Substitutions in a minibinder against a Paraburkholderia BON domain

The surface covered on the target, a BON domain-containing protein from Paraburkholderia, ran from a helix bearing basic and aromatic side chains, across a short helical turn, to the neighboring strands. The 81-residue minibinder lay against it mainly through its third and fourth helices. All structures and binding effects described here were computed estimates that would need experimental confirmation.

Target sequence: MTEASGGMTAPINPKDNFALRRRVYAAIAQHKEINAGNISVVVKRGVVTLDGTVADASQVGEATEITKGVPGVTSVTNRLTVKKPFGSQ

Starting binder sequence: SPSDEELAKSPDKFIDFMLEQVPGDEIFREFLNDMREEGATIFQVLKNAKAYVEDYEEYEELLKKIKKLIKIHKKLKAAAQ

Predicted complex (target, then binder):
């Protein structure tokens, strides 16, 4: 970790993005009701994109709020969808 | 060498393929190995690889390949139902 933030700004190192990705994924994975394996966490410059599927609409908001709570997350882009039951259109 | 179908099913085979394609990109190579060690799913690996390479013009052909593999992966998942 080499970034300094006290008025001297350096671009965020891709390794910092990958470390943040790991922290976000771990935070989501702590919630057993969420199948984290169906969620891809992508981080660019502190902006987190959540992509994939969750079991129901409440989990979209839940995963988003968990992600926002992780130190270093600037914002969250939510691309999660609800997995449809068999036979739905 | 693995087929596209095999690459779209196996995180390990896809990661090995990617490591062969990015020999000079030490940051991405480290990330690819980290995803292998953490047990990332093929979906997670494909989406993260796409996100990395899509910002770089020198990876345009690799991006096309990854997009194709994502389509194959989705097709394989649909067929398994």
């Amino acid at each position: 970790m080499t970034e300094a933030s006290g008025g001297m700004t350096a671009p965020i190192n891709p390794k910092d993005n990958f470390a943040l990705r790991r922290r976000v994924y771990a935070a989501i994975a702590q919630h057993k009701e969420i199948n984290a394996g169906n969620i891809s966490v992508v981080v660019k410059r502190g902006v987190v994109t959540l992509d994939g599927t969750v079991a129901d609409a409440s989990q979209v908001g839940e995963a988003t709020e968990i992600t926002k709570g992780v130190p270093g997350v600037t914002s969250v882009t939510n691309r999660l969808t609800v997995k449809k039951p068999f036979g739905s259109q | 060498s693995p087929s596209d179908e095999e690459l779209a099913k196996s995180p390990d085979k896809f990661i090995d393929f990617m490591l062969e394609q990015v020999p000079g990109d030490e940051i991405f190579r480290e990330f690819l190995n980290d995803m292998r060690e953490e047990g990332a799913t093929i979906f997670q690996v494909l989406k993260n690889a796409k996100a990395y390479v899509e910002d770089y013009e020198e990876y345009e052909e690799l991006l096309k390949k990854i997009k194709k593999l994502i389509k194959i992966h989705k097709k394989l998942k649909a067929a398994a139902q």

Candidate 1. Valine went in place of the binder's Glu54 and serine in place of Asp55, both fourth-helix residues that had formed salt bridges with the target's Lys44. With this pair, predicted affinity fell far below that of the starting design. No reliable pose emerged. Removing all the negative charge beside that lysine was a plausible cause, though the substitutions could not be judged separately.

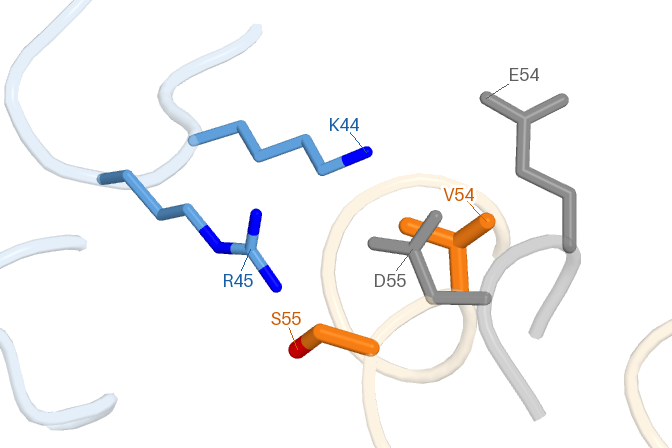
Valine and serine in place of binder Glu54 and Asp55 near target Lys44 and Arg45, with old side chains gray, new ones orange and target residues blue. Dashes in these pictures mark polar contacts in a single prediction; some don't hold up in repeat predictions, and the text doesn't count them.

Candidate 2. This had leucine in place of the binder's Ala51, which grazed the target's Val42 and Lys44 from the fourth helix. The substitution greatly weakened predicted affinity. The complex could not be modelled with confidence, perhaps because the helix ran too close to the target strand to admit a branched side chain.

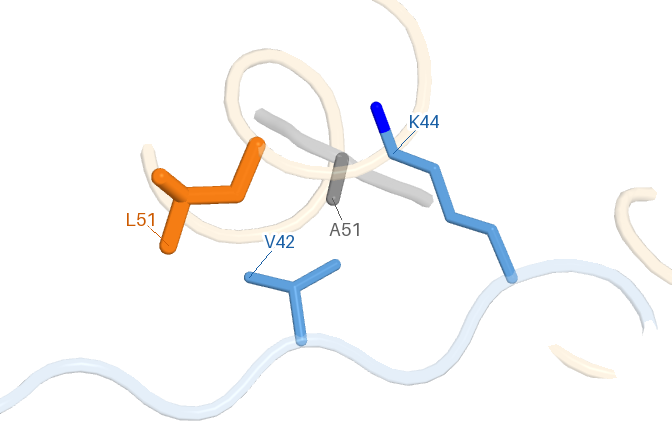
Leucine in place of binder Ala51, with target Val42 and Lys44.

Candidate 3. Aspartate replaced the binder's Asn48, a fourth-helix residue hydrogen-bonded to the backbone of the target's Val41. Set against the starting design, this variant was predicted to be a much weaker binder. Its placement was uncertain. Aspartate keeps asparagine's shape but cannot donate a hydrogen bond, so it probably made a poor partner for the strand's backbone.

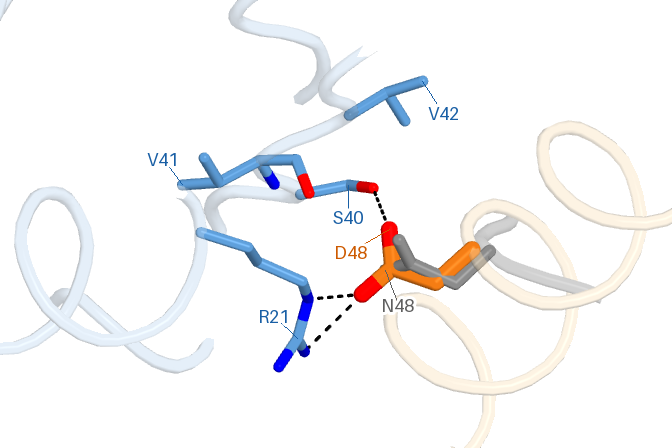
Aspartate in place of binder Asn48, with target Arg21, Ser40, Val41 and Val42.

Candidate 4. Tyrosine took the place of the binder's Phe43, whose ring rested on the target's Ser40, Asp51 and Gly52 near the start of the fourth helix. What this did in the calculation was lower affinity. No dependable pose showed where the added hydroxyl went, but the patch seemed to prefer a wholly nonpolar ring.

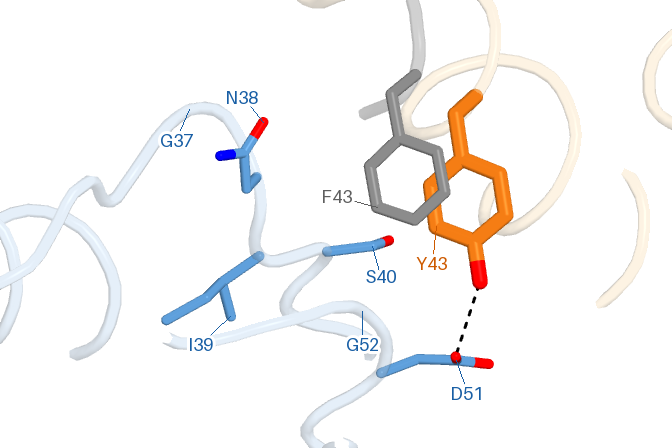
Tyrosine in place of binder Phe43, with target residues including Ser40, Asp51 and Gly52.

Candidate 5. The same Phe43, lying over target Ser40, Asp51 and Gly52, became asparagine. Given this substitution, the binder was expected to fall far short of the starting design. Its position on the target was unresolved. A small polar amide presumably could not replace the broad face of the ring.

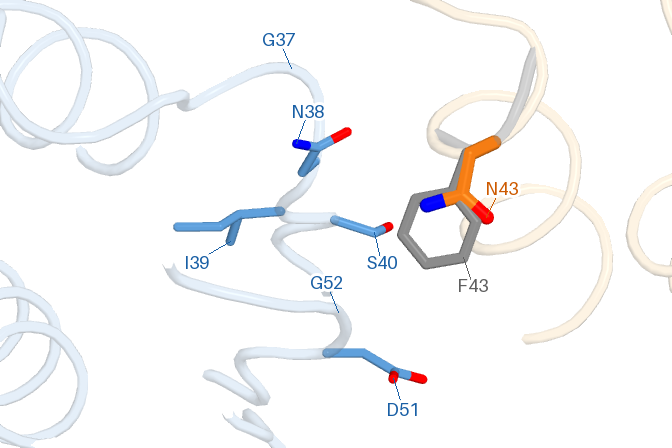
Asparagine in place of binder Phe43, superimposed on the earlier design's pose near target Ser40, Asp51 and Gly52.

Candidate 6. Here tyrosine stood in place of the binder's Glu38, which made a salt bridge from the third helix to the target's Arg21. Following the change, the binder was predicted to hold the target far less tightly. No convincing arrangement was found, and exchanging the arginine's charged partner for a bulky neutral ring was the likely reason.

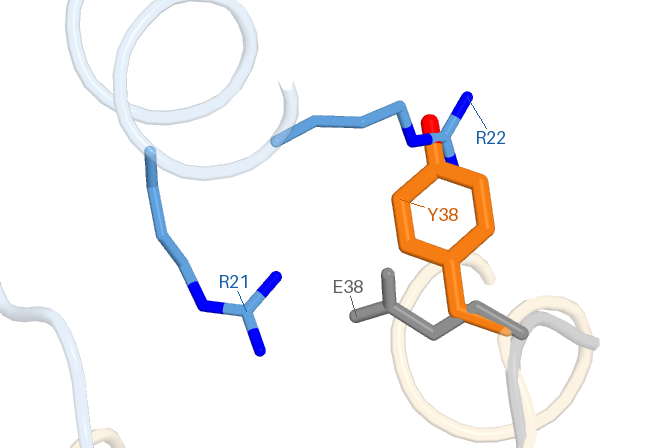
Tyrosine in place of binder Glu38, superimposed on the earlier design's pose near target Arg21 and Arg22.

Candidate 7. Glutamate went in place of the binder's Asp34, a third-helix residue in only marginal contact with the target's Arg22. With glutamate there, predicted affinity rose sharply. The new side chain formed a salt bridge with Arg22, apparently because the extra methylene carried the same charge within reach. This became the best design so far, and Glu34 was carried forward.

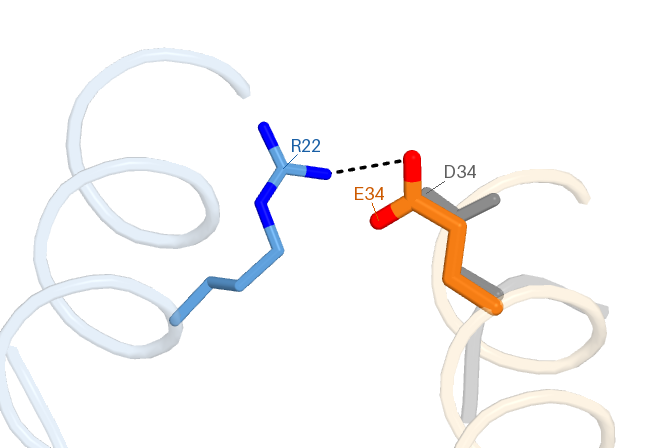
Glutamate in place of binder Asp34, with target Arg22.

Candidate 8. Tryptophan replaced the binder's Glu34, the salt-bridge partner of target Arg22. This severely weakened computed affinity relative to the best design so far. There was no trustworthy pose to inspect. An indole can stack against arginine, but here it seemingly could not stand in for a negative charge.

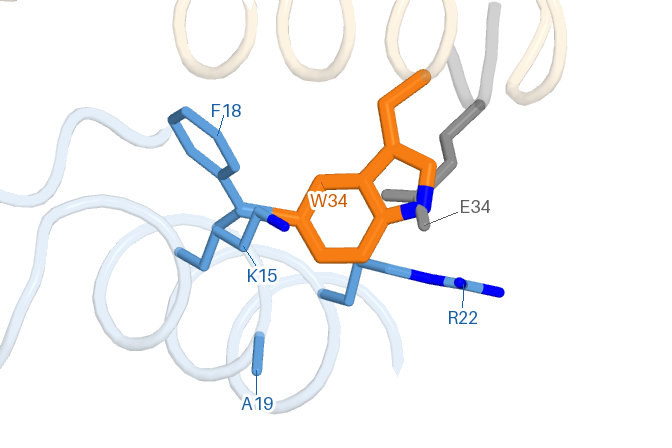
Tryptophan in place of binder Glu34, with target Lys15, Phe18, Ala19 and Arg22.

Candidate 9. The binder received glutamine in place of Glu34, which paired with target Arg22, and tyrosine in place of Phe43, which lay against target Asn38, Ser40, Asp51 and Gly52. Beside the best design so far, this was a much weaker binder in the prediction. Gln34 still leaned on Arg22, without a salt bridge. Tyr43 left Asn38 but kept the other contacts and hydrogen-bonded to Asp51. The lost charge may have mattered, although tyrosine alone had already been unfavorable.

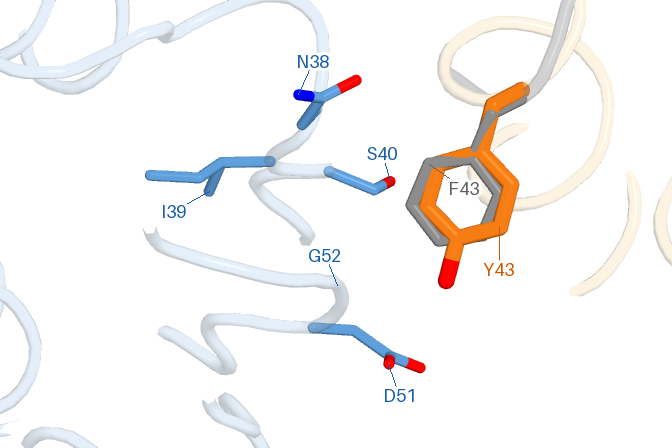
Tyrosine in place of binder Phe43, with target residues including Asn38, Ser40, Asp51 and Gly52.

Candidate 10. This had leucine in place of the binder's Met35, which just brushed the target's Arg21 from the third helix. The effect was to raise predicted affinity. Leucine touched Arg21 just as lightly, so the contacts did not explain the gain. Leu35 joined Glu34 in the best design so far.

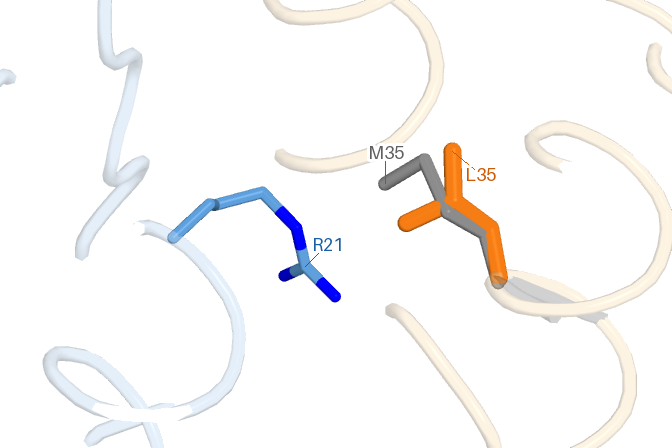
Leucine in place of binder Met35, with target Arg21.

Candidate 11. Methionine replaced the binder's Glu30, a third-helix residue salt-bridged to target Lys15, while tyrosine replaced Phe43 over target Ser40, Asp51 and Gly52. Given both, the variant was expected to trail the best design so far by a wide margin. Met30 merely lay against Lys15, and Tyr43 retained only Ser40. The binder's Thr41 also lost its hydrogen bond to the backbone of target Gly37, and its Gln44 came away from target Tyr25. The disturbance seemed to have spread, though neither substitution could be singled out.

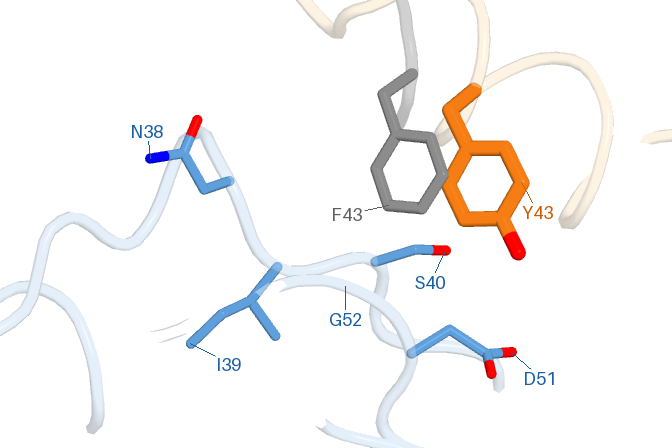
Tyrosine in place of binder Phe43, with target residues including Ser40, Asp51 and Gly52.

Candidate 12. Arginine went in place of the binder's Glu34, by now paired with both Arg21 and Arg22 of the target, and tyrosine in place of Asp55, the partner of target Lys44. Following these substitutions, modelled binding was far less tight. The binder had no well-defined pose. A positive charge facing arginines and the loss of an acid beside the lysine could each have contributed.

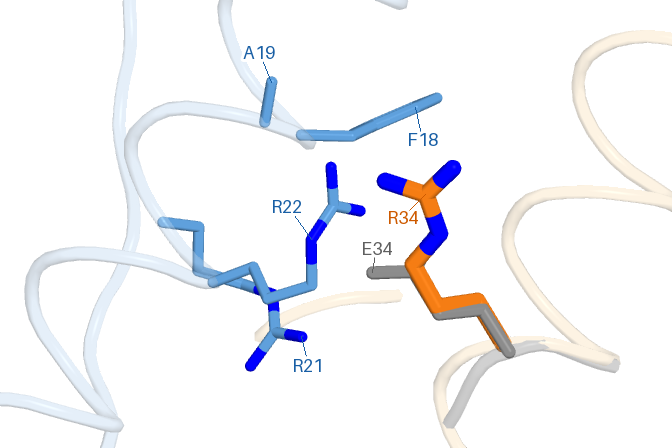
Arginine in place of binder Glu34, superimposed on the earlier design's pose near target Phe18, Ala19, Arg21 and Arg22.

Candidate 13. Threonine alone replaced the binder's Asp55, with its salt bridge to target Lys44. In this case predicted affinity decreased. Thr55 scarcely reached the lysine, and the backbone of the binder's Ala51 lost its hydrogen bond to that residue too. The aspartate had probably helped hold the flexible lysine where the backbone could engage it.

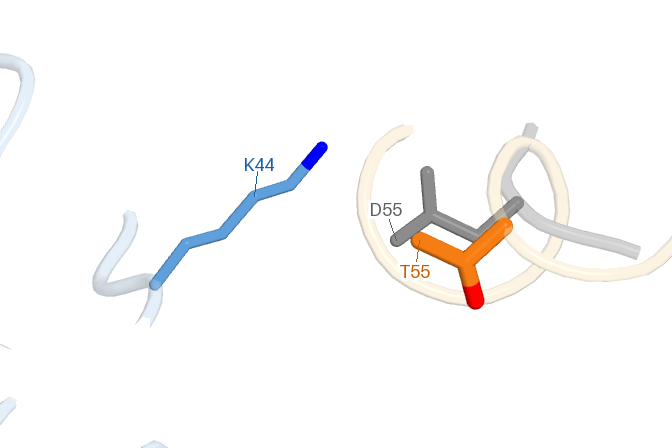
Threonine in place of binder Asp55, with target Lys44.

Candidate 14. The binder had tyrosine in place of Phe31, which nestled against target Phe18 and Arg21 from the third helix, and glutamate in place of the terminal Gln81, which skimmed target Lys83. The pair weakened predicted affinity. Tyr31 stayed on Phe18 but met Arg21 through a hydrogen bond instead of packing, while Glu81 made no lasting contact. Trading packing for a polar bond may have been costly, but that effect was not isolated.

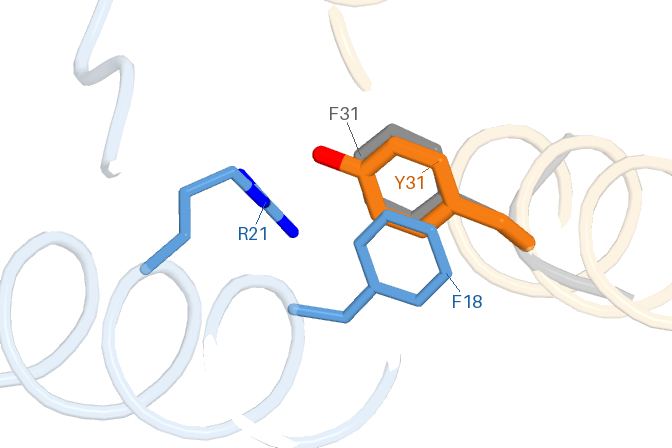
Tyrosine in place of binder Phe31, with target Phe18 and Arg21.

Candidate 15. Serine took the place of the binder's Glu54, which also formed a salt bridge with target Lys44. Compared with the best design so far, this variant was predicted to be a roughly equivalent binder. Ser54 hydrogen-bonded to the lysine, suggesting that the charge at 54 was dispensable while Asp55 remained. The substitution was not kept.

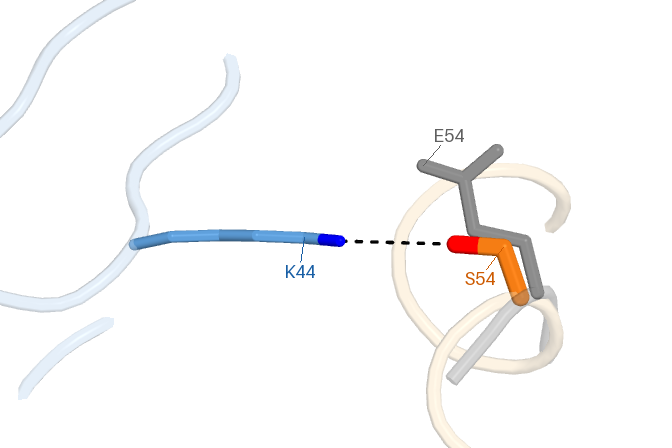
Serine in place of binder Glu54, with target Lys44.

Candidate 16. Tyrosine replaced the binder's Glu34, bridged to target Arg21 and Arg22, and leucine replaced Lys74, a fifth-helix residue with no persistent target contact. Together they lowered computed affinity a great deal. Tyr34 settled against target Phe18 and Arg22 without the salt bridges, and Leu74 stayed clear of the target. Losing the acid was the likelier cause, in keeping with the tryptophan result, though an indirect effect of Leu74 remained possible.

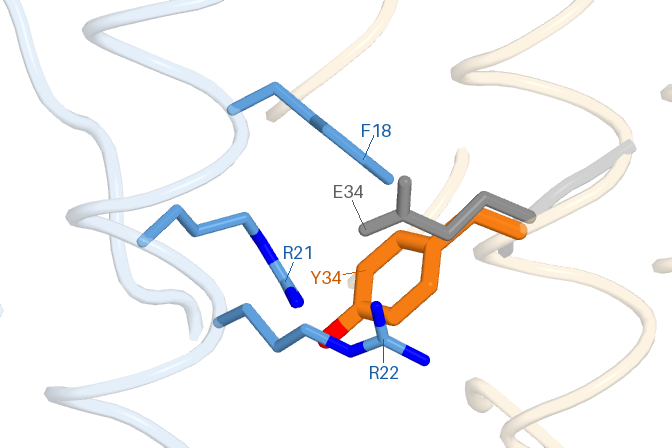
Tyrosine in place of binder Glu34, with target Phe18, Arg21 and Arg22.

Candidate 17. Glycine went in place of the binder's Ala51, which now sat against target Val42 and hydrogen-bonded through its backbone to target Lys44, and glutamate in place of Lys77, which grazed target Asn38 from the fifth helix. Given this pair, the variant was expected to surpass the best design so far. Gly51 kept the backbone bond but gave up the Val42 contact, and Glu77 had no regular partner on the target. No new contact explained the gain; a closer approach of the helix or a more negative charge toward this basic surface might have helped. Both substitutions were carried forward.

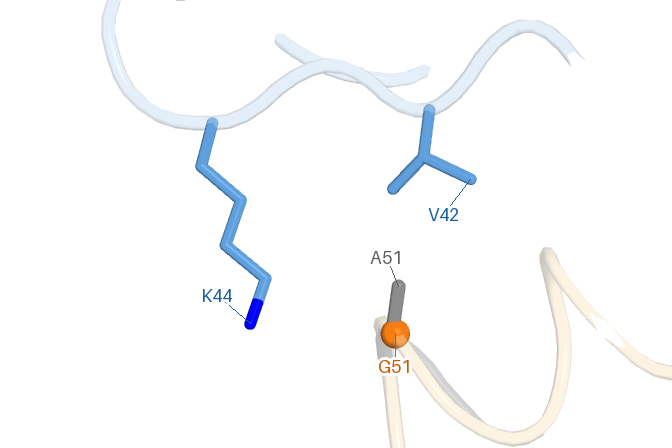
Glycine in place of binder Ala51 near target Val42 and Lys44, with the previous binder superimposed on this candidate's pose.

Candidate 18. Methionine replaced the binder's Tyr52, which rested on target Pro14 and Phe18 from the fourth helix, and serine replaced Asp55, which lay along target Lys44 and formed a salt bridge with it. After these changes, the binder was predicted to bind much less tightly. Met52 made only slight contact with Phe18. Ser55 hydrogen-bonded to Lys44 and the binder's Glu54 packed against it, but the backbone bond from Gly51 disappeared. That echoed threonine at 55, and the lost aromatic packing may have added to the cost.

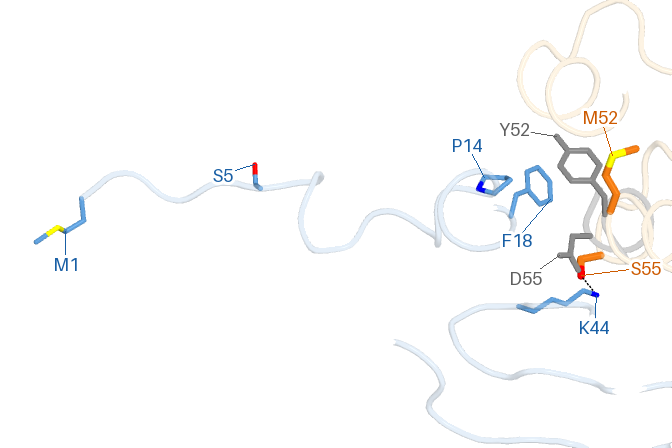
Methionine and serine in place of binder Tyr52 and Asp55, with target residues including Pro14, Phe18 and Lys44.

The best design overall was candidate 17, which differed from the start by Glu34, Leu35, Gly51 and Glu77. Its interface was modelled with confidence, and it was predicted to bind far better than the starting design.

Final binder sequence: SPSDEELAKSPDKFIDFMLEQVPGDEIFREFLNELREEGATIFQVLKNAKGYVEDYEEYEELLKKIKKLIKIHKKLEAAAQ

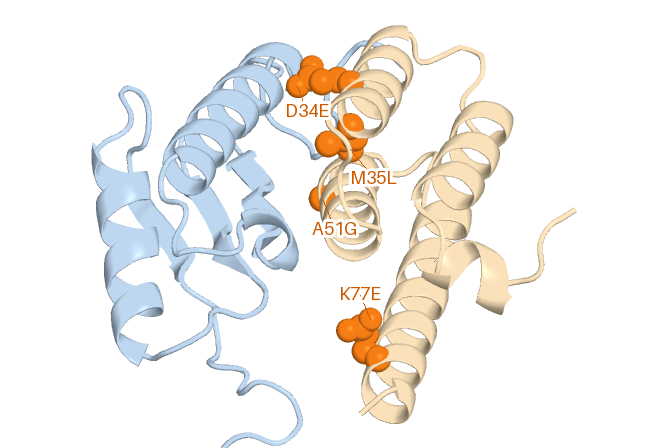
The whole final complex, with the target pale blue, the binder pale orange and side chains that differ from the start as orange spheres.

What the predictions favored, above all, was acidic side chains facing the target's basic ones. Binder position 34 wanted glutamate, long enough to reach target Arg21 and Arg22; aspartate and tryptophan fared much worse, as did combinations containing glutamine, tyrosine or arginine there. Glu38 opposite target Arg21 and Asp55 opposite target Lys44 were worth preserving, whereas position 54 tolerated serine. Glu30 paired with target Lys15, but was never varied alone.

For packing, the predictions favored phenylalanine at binder position 43, over target Ser40, Asp51 and Gly52, rather than tyrosine or asparagine. The binder's Ile27, Phe31 and Tyr52 gathered around target Phe18, although none was tested by itself. Leucine was preferred to methionine at 35, for no evident interfacial reason.

Along the target's turn and strand, the modelled interface used backbone hydrogen bonds from the binder's Thr41, Gln44 and Asn48, and asparagine was strongly favored over aspartate at 48. Binder position 51 needed to stay small, either alanine or the glycine that arrived with Glu77. The changes to avoid were bulk against that strand, a charge in place of the Asn48 amide, and removal of the acids at 34, 38 and 55.